User: What surface does this nanobody cover on cytochrome c oxidase assembly factor 5 from Spizellomycetales?

Target: MPTCDHFYKALLTCLLKSPCVVEQRNTPRECLNPKYDENSVSPECRLAQRAYVECKTSIMNPRKRFRGPYGGRPPKEEDEEEI

Starting nanobody: QVQLQESGGGLVQAGGSLRLSCATSTHLSDIEVMAWFRQAPGKEREFVAVLLVRSGLTDYANSVKNRFTISRDNAKNTVYLQMNSLKPEDTAVYYCAAVLPGGYGNLGSLRINWGQGTQVTVSS

Expert: Mainly a helical face carrying the target's D5, Y8, K9, L12, T13 and L16. Numbering runs sequentially along each chain. Every structure and outcome here is a prediction, with no binding measured.

User: Taking the best design so far as the template, could the CDR3 swap L110G boost binding?

Expert: Yes, the predicted gain is large, and this becomes the template. Leucine only grazes target P28, and glycine grazes T27, which explains little. Elsewhere, binder L52 gains packing on target L12, and binder D59 a hydrogen bond to T13.

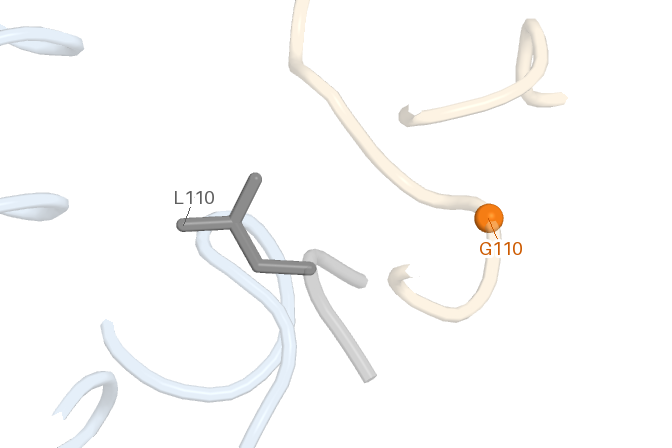
L110G, with no target residue near enough to draw; close-ups show old side chains gray, new ones orange and target residues blue. Throughout, dashed lines are the polar contacts of just the one model drawn; a bond that most other predictions lack is treated as absent in the text.

User: Are L107F, S109P and R111F in CDR3 tolerated?

Expert: Yes, with predicted affinity about unchanged, so the template stays. Position 107 trades target Y8 for Y52, 109 loosens against R29, and 111 remains peripheral.

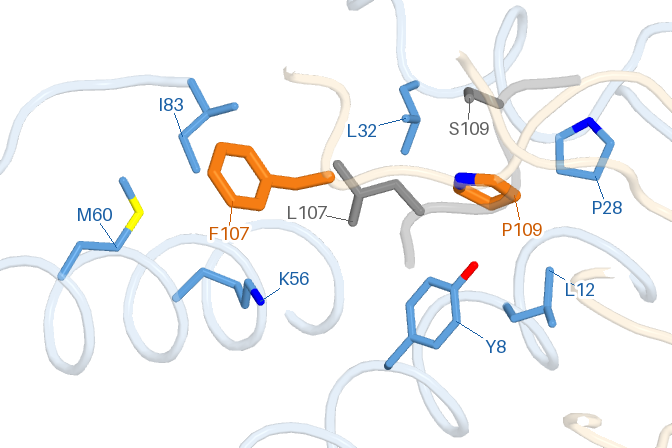
L107F and S109P with target residues including Y8, L12 and P28.

User: How would you classify L57M and T58Q in CDR2, with Y104E in CDR3?

Expert: Strongly detrimental to predicted affinity. Positions 57 and 58 keep their contacts, and 104 loses only a brush with target R29. However, binder S55 leaves target D5, and binder D59 loses its hydrogen bond to T13.

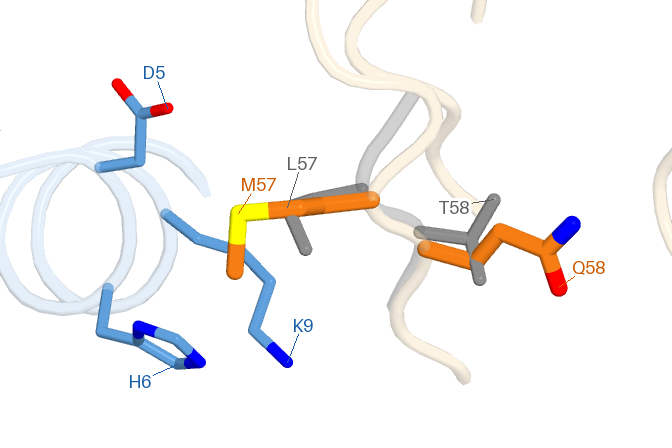
L57M and T58Q with target D5, H6 and K9.

User: Would E32R in CDR1, with S109A and R111F, hold the target more firmly?

Expert: No, about as firmly in the model. Arginine keeps the hydrogen bond to target Y8 and reaches E82 and I83 in the acidic tail. Alanine gives up target R29, and 111 still only skims T27.

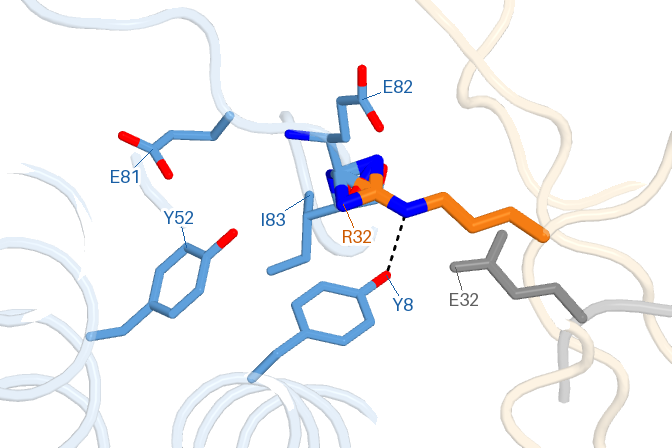
E32R with target Y8, Y52, E81, E82 and I83.

User: Could E32L, T58D and D59W boost binding?

Expert: No, they likely reduce it sharply. The binder shifts, losing hydrogen bonds from 32 to target Y8 and from the backbone of 58 to K9. Tryptophan still bonds to target T13, but binder V33 and L52 both leave L12.

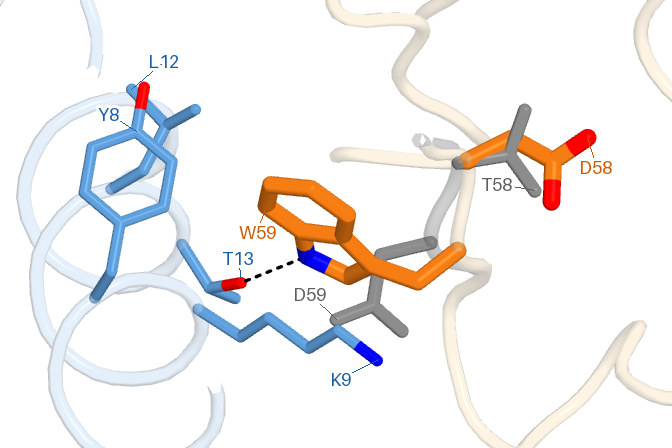
D59W and T58D with target Y8, K9, L12 and T13.

User: Is L57M tolerated alone?

Expert: No, predicted affinity falls steeply. Methionine touches target D5, H6 and K9 just as leucine does, yet binder S55 again leaves D5. Leucine's branched shape may seat CDR2 better, and this swap could suffice to explain the earlier mutant containing it.

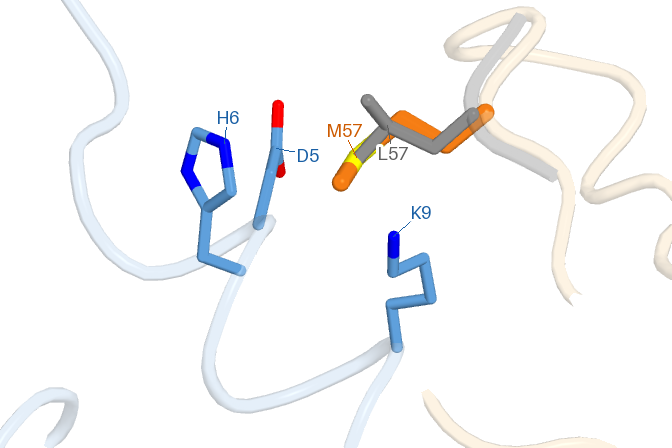
L57M with target D5, H6 and K9.

User: How do L107W, G108L and I112L in CDR3 rate?

Expert: Detrimental, by prediction. Tryptophan adds target L11, L32 and Y52, and L108 packs on Y8 and L12. But the backbone of 108 loses its hydrogen bond to Y8, and 112 no longer sits snugly on T27 and P28. Extra hydrophobic contact need not help.

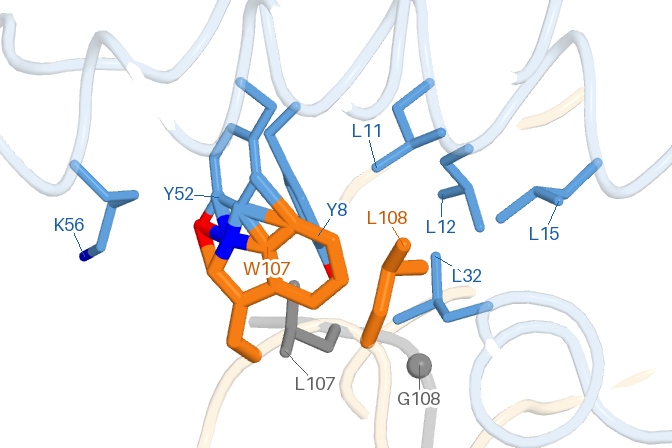
L107W and G108L with target residues including Y8, L11, L12 and Y52.

User: Would V53I in CDR2, with G102P and S109K in CDR3, tighten the grip?

Expert: Yes, the modelled grip is firmer, and all three enter the template. Proline takes up packing on target R29 as 109 releases it, while 53 makes no lasting contact. Proline may also stiffen the loop, but its share isn't isolated.

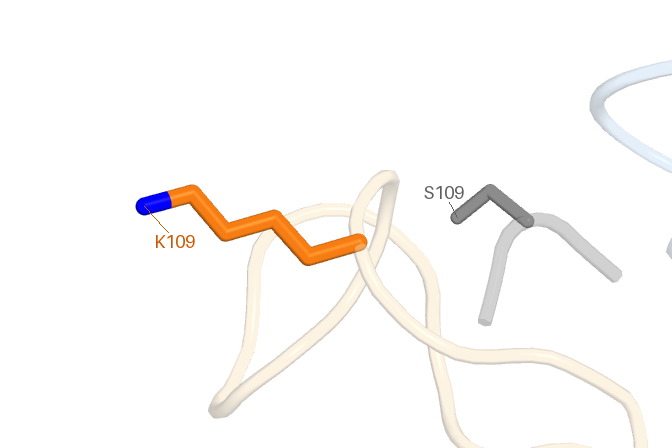
S109K, with no target residue near enough to draw.

User: Could G110Y boost binding?

Expert: No, binding likely stays level, so glycine remains. Where glycine brushes target T27 and E30, tyrosine makes a backbone-to-backbone hydrogen bond with T27. Position 110 apparently need not be small.

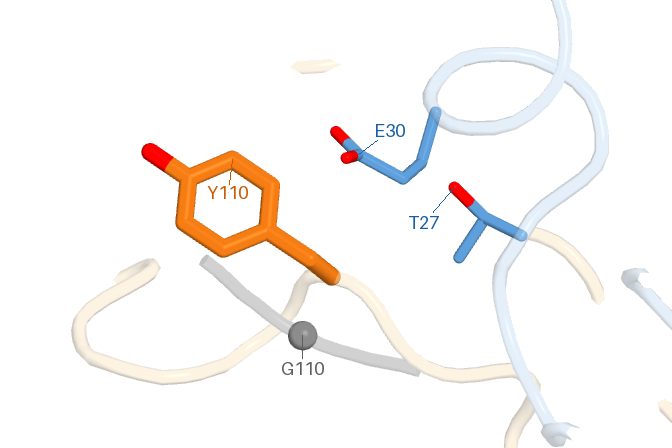
G110Y with target T27 and E30.

User: Are L52P, D59N and R111K tolerated?

Expert: No, the predicted loss is large. In the template, these positions cover target Y8, K9, L12, T13 and R25. The mutant has no reliable placement, so its contacts can't be read. Proline might distort CDR2.

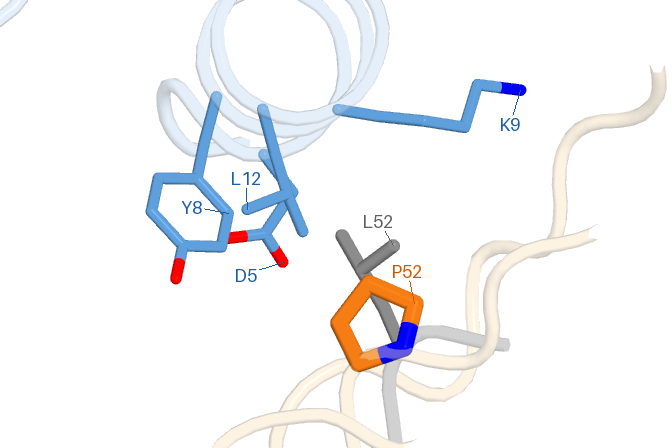
L52P with target D5, Y8, K9 and L12.

User: How would you classify V50L in CDR2, with D59T and R111M?

Expert: Strongly detrimental in the prediction. Position 50 moves from target L16 to T13, and binder F47 also leaves L16, perhaps uncovering that hydrophobic side chain. Threonine keeps the bond to target T13 but loses K9, and methionine loses R25.

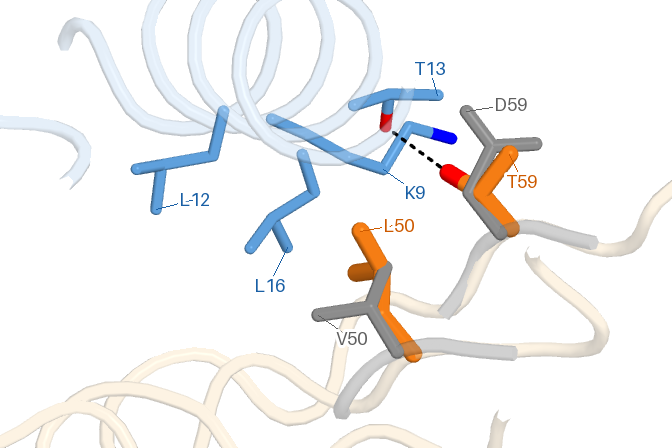
V50L and D59T with target K9, L12, T13 and L16.

User: Would L57I, D59E and G110N hold on more firmly?

Expert: No, far less firmly, as modelled. Glutamate gains a salt bridge to target K9 but drops the hydrogen bond to T13, and isoleucine loses H6. Binder L52 and T58 leave target K9, and S55 leaves D5. New backbone bonds from 110 to target T27 apparently can't compensate.

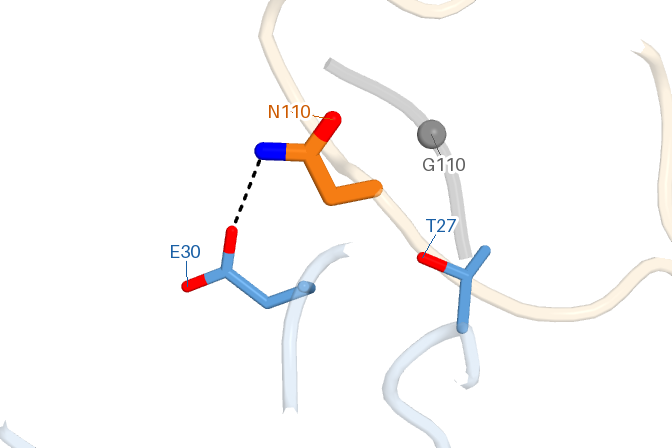
G110N with target T27 and E30.

User: Could L52V, D59E and I112D boost binding?

Expert: No, they likely weaken it greatly. The shorter valine keeps target Y8 but loses K9 and L12. Glutamate again trades the T13 bond for a K9 salt bridge, and aspartate at 112 abandons target T27 and P28.

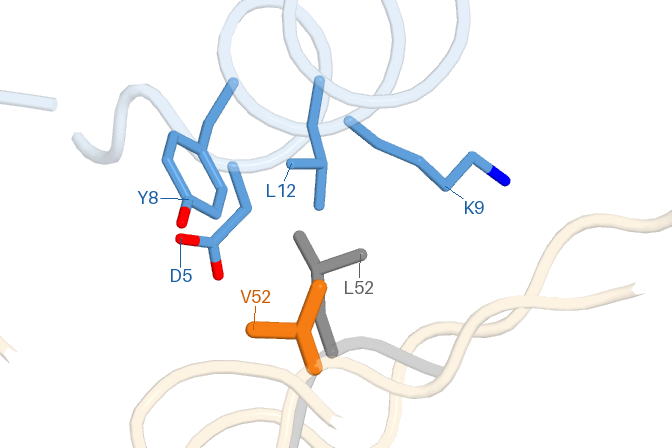
L52V with target D5, Y8, K9 and L12.

User: Are V33A in CDR1, and V99I and I112M in CDR3, tolerated?

Expert: Yes, predicted affinity even improves, making this the template. Alanine eases off target L12, position 99 moves from P28 to L16, and methionine trades P28 for V21 while keeping T27. Better hydrophobic cover around L16 and V21 is plausible, though no swap is tested alone.

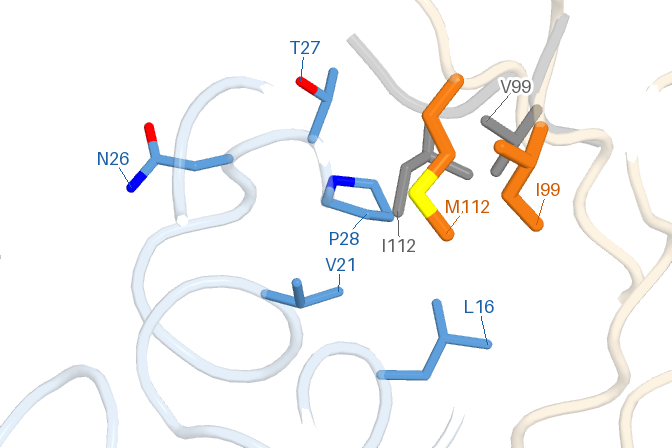
I112M and V99I with target L16, V21, N26, T27 and P28.

User: How do D30N in CDR1, and G103R and Y104R in CDR3, rate?

Expert: Neutral, by prediction, and they aren't kept. None makes lasting contact before or after, so the added positive charge seems to find no partner.

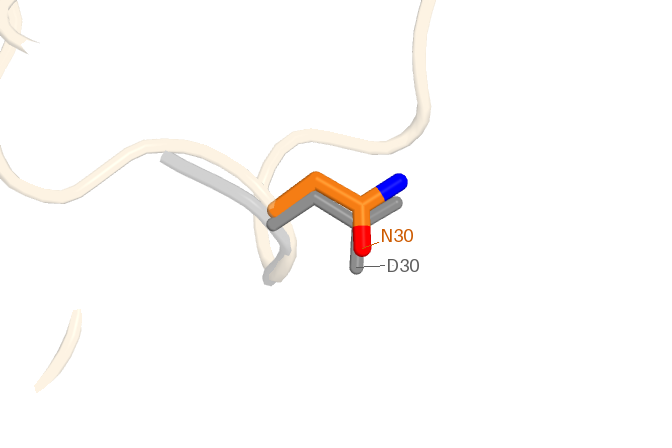
D30N, with no target residue near enough to draw.

User: Would L52W hold the target more firmly?

Expert: No, the computed hold is far weaker. Tryptophan keeps target K9 and L12 but loses Y8. Binder S55 and L57 leave target D5, and F47 leaves T13, suggesting that the ring is too bulky here.

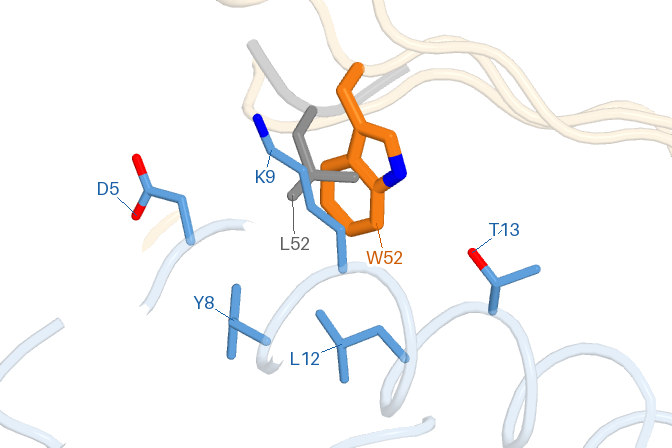
L52W with target D5, Y8, K9, L12 and T13.

User: Could D59F, I99K and P102D boost binding?

Expert: No, a large drop is likely. Phenylalanine cannot hydrogen-bond to target T13, lysine leaves hydrophobic L16 for T27, and aspartate loses R29. The binder shifts, pulling its E32 off target Y8 and F37 off L16.

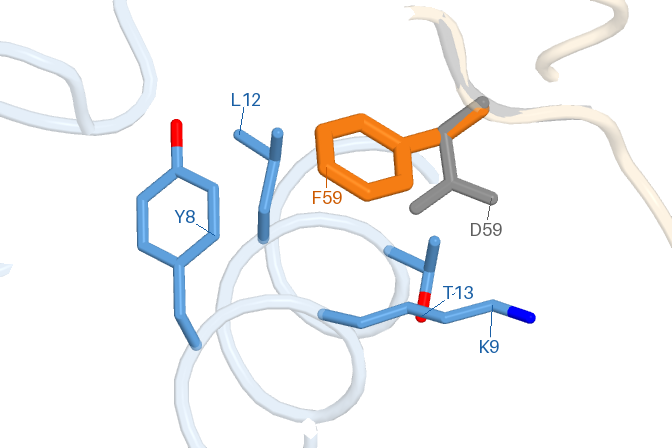
D59F with target Y8, K9, L12 and T13.

User: Is R111D tolerated?

Expert: Yes, with predicted affinity about unchanged, and the template stays. Arginine only skims target T27, whereas aspartate packs there and forms a salt bridge with R29. Binder L52 loses target L12, possibly offsetting that.

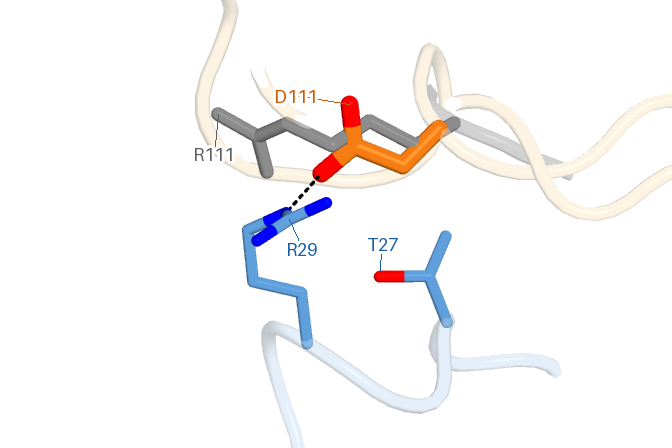
R111D with target T27 and R29.

User: Which design comes out best, and what does this target want?

Expert: The template carrying V33A, V53I, V99I, G102P, S109K, G110 in place of leucine, and I112M is predicted to bind far better than the start: QVQLQESGGGLVQAGGSLRLSCATSTHLSDIEAMAWFRQAPGKEREFVAVLLIRSGLTDYANSVKNRFTISRDNAKNTVYLQMNSLKPEDTAVYYCAAILPPGYGNLGKGRMNWGQGTQVTVSS

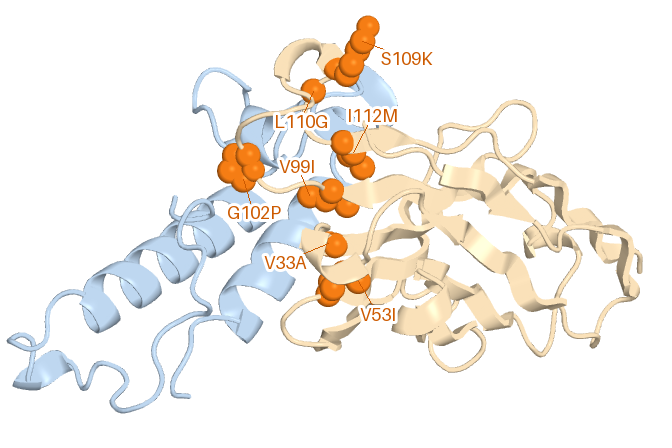
The final complex, target pale blue and binder pale orange, with side chains that differ from the start as orange spheres.

The predictions favor keeping CDR2 closely fitted to the helix: leucine at 52 against target Y8, K9 and L12, leucine at 57 against D5, H6 and K9, and S55 against D5. They also favor aspartate at 59, hydrogen-bonded to target T13. Every mutant replacing it fares far worse, though always alongside other swaps.

Around target L16 and V21, they favor hydrophobic side chains: binder F37, F47, V50, I99 and M112. Binder E32 supplies a hydrogen bond to target Y8, and P102 rests on R29. Positions 30, 103, 104 and 111 appear permissive.

The predictions argue against tryptophan at 52 and methionine at 57 and, less certainly, against charges at 99 or 112. New salt bridges or extra contacts alone bring no reliable predicted gain.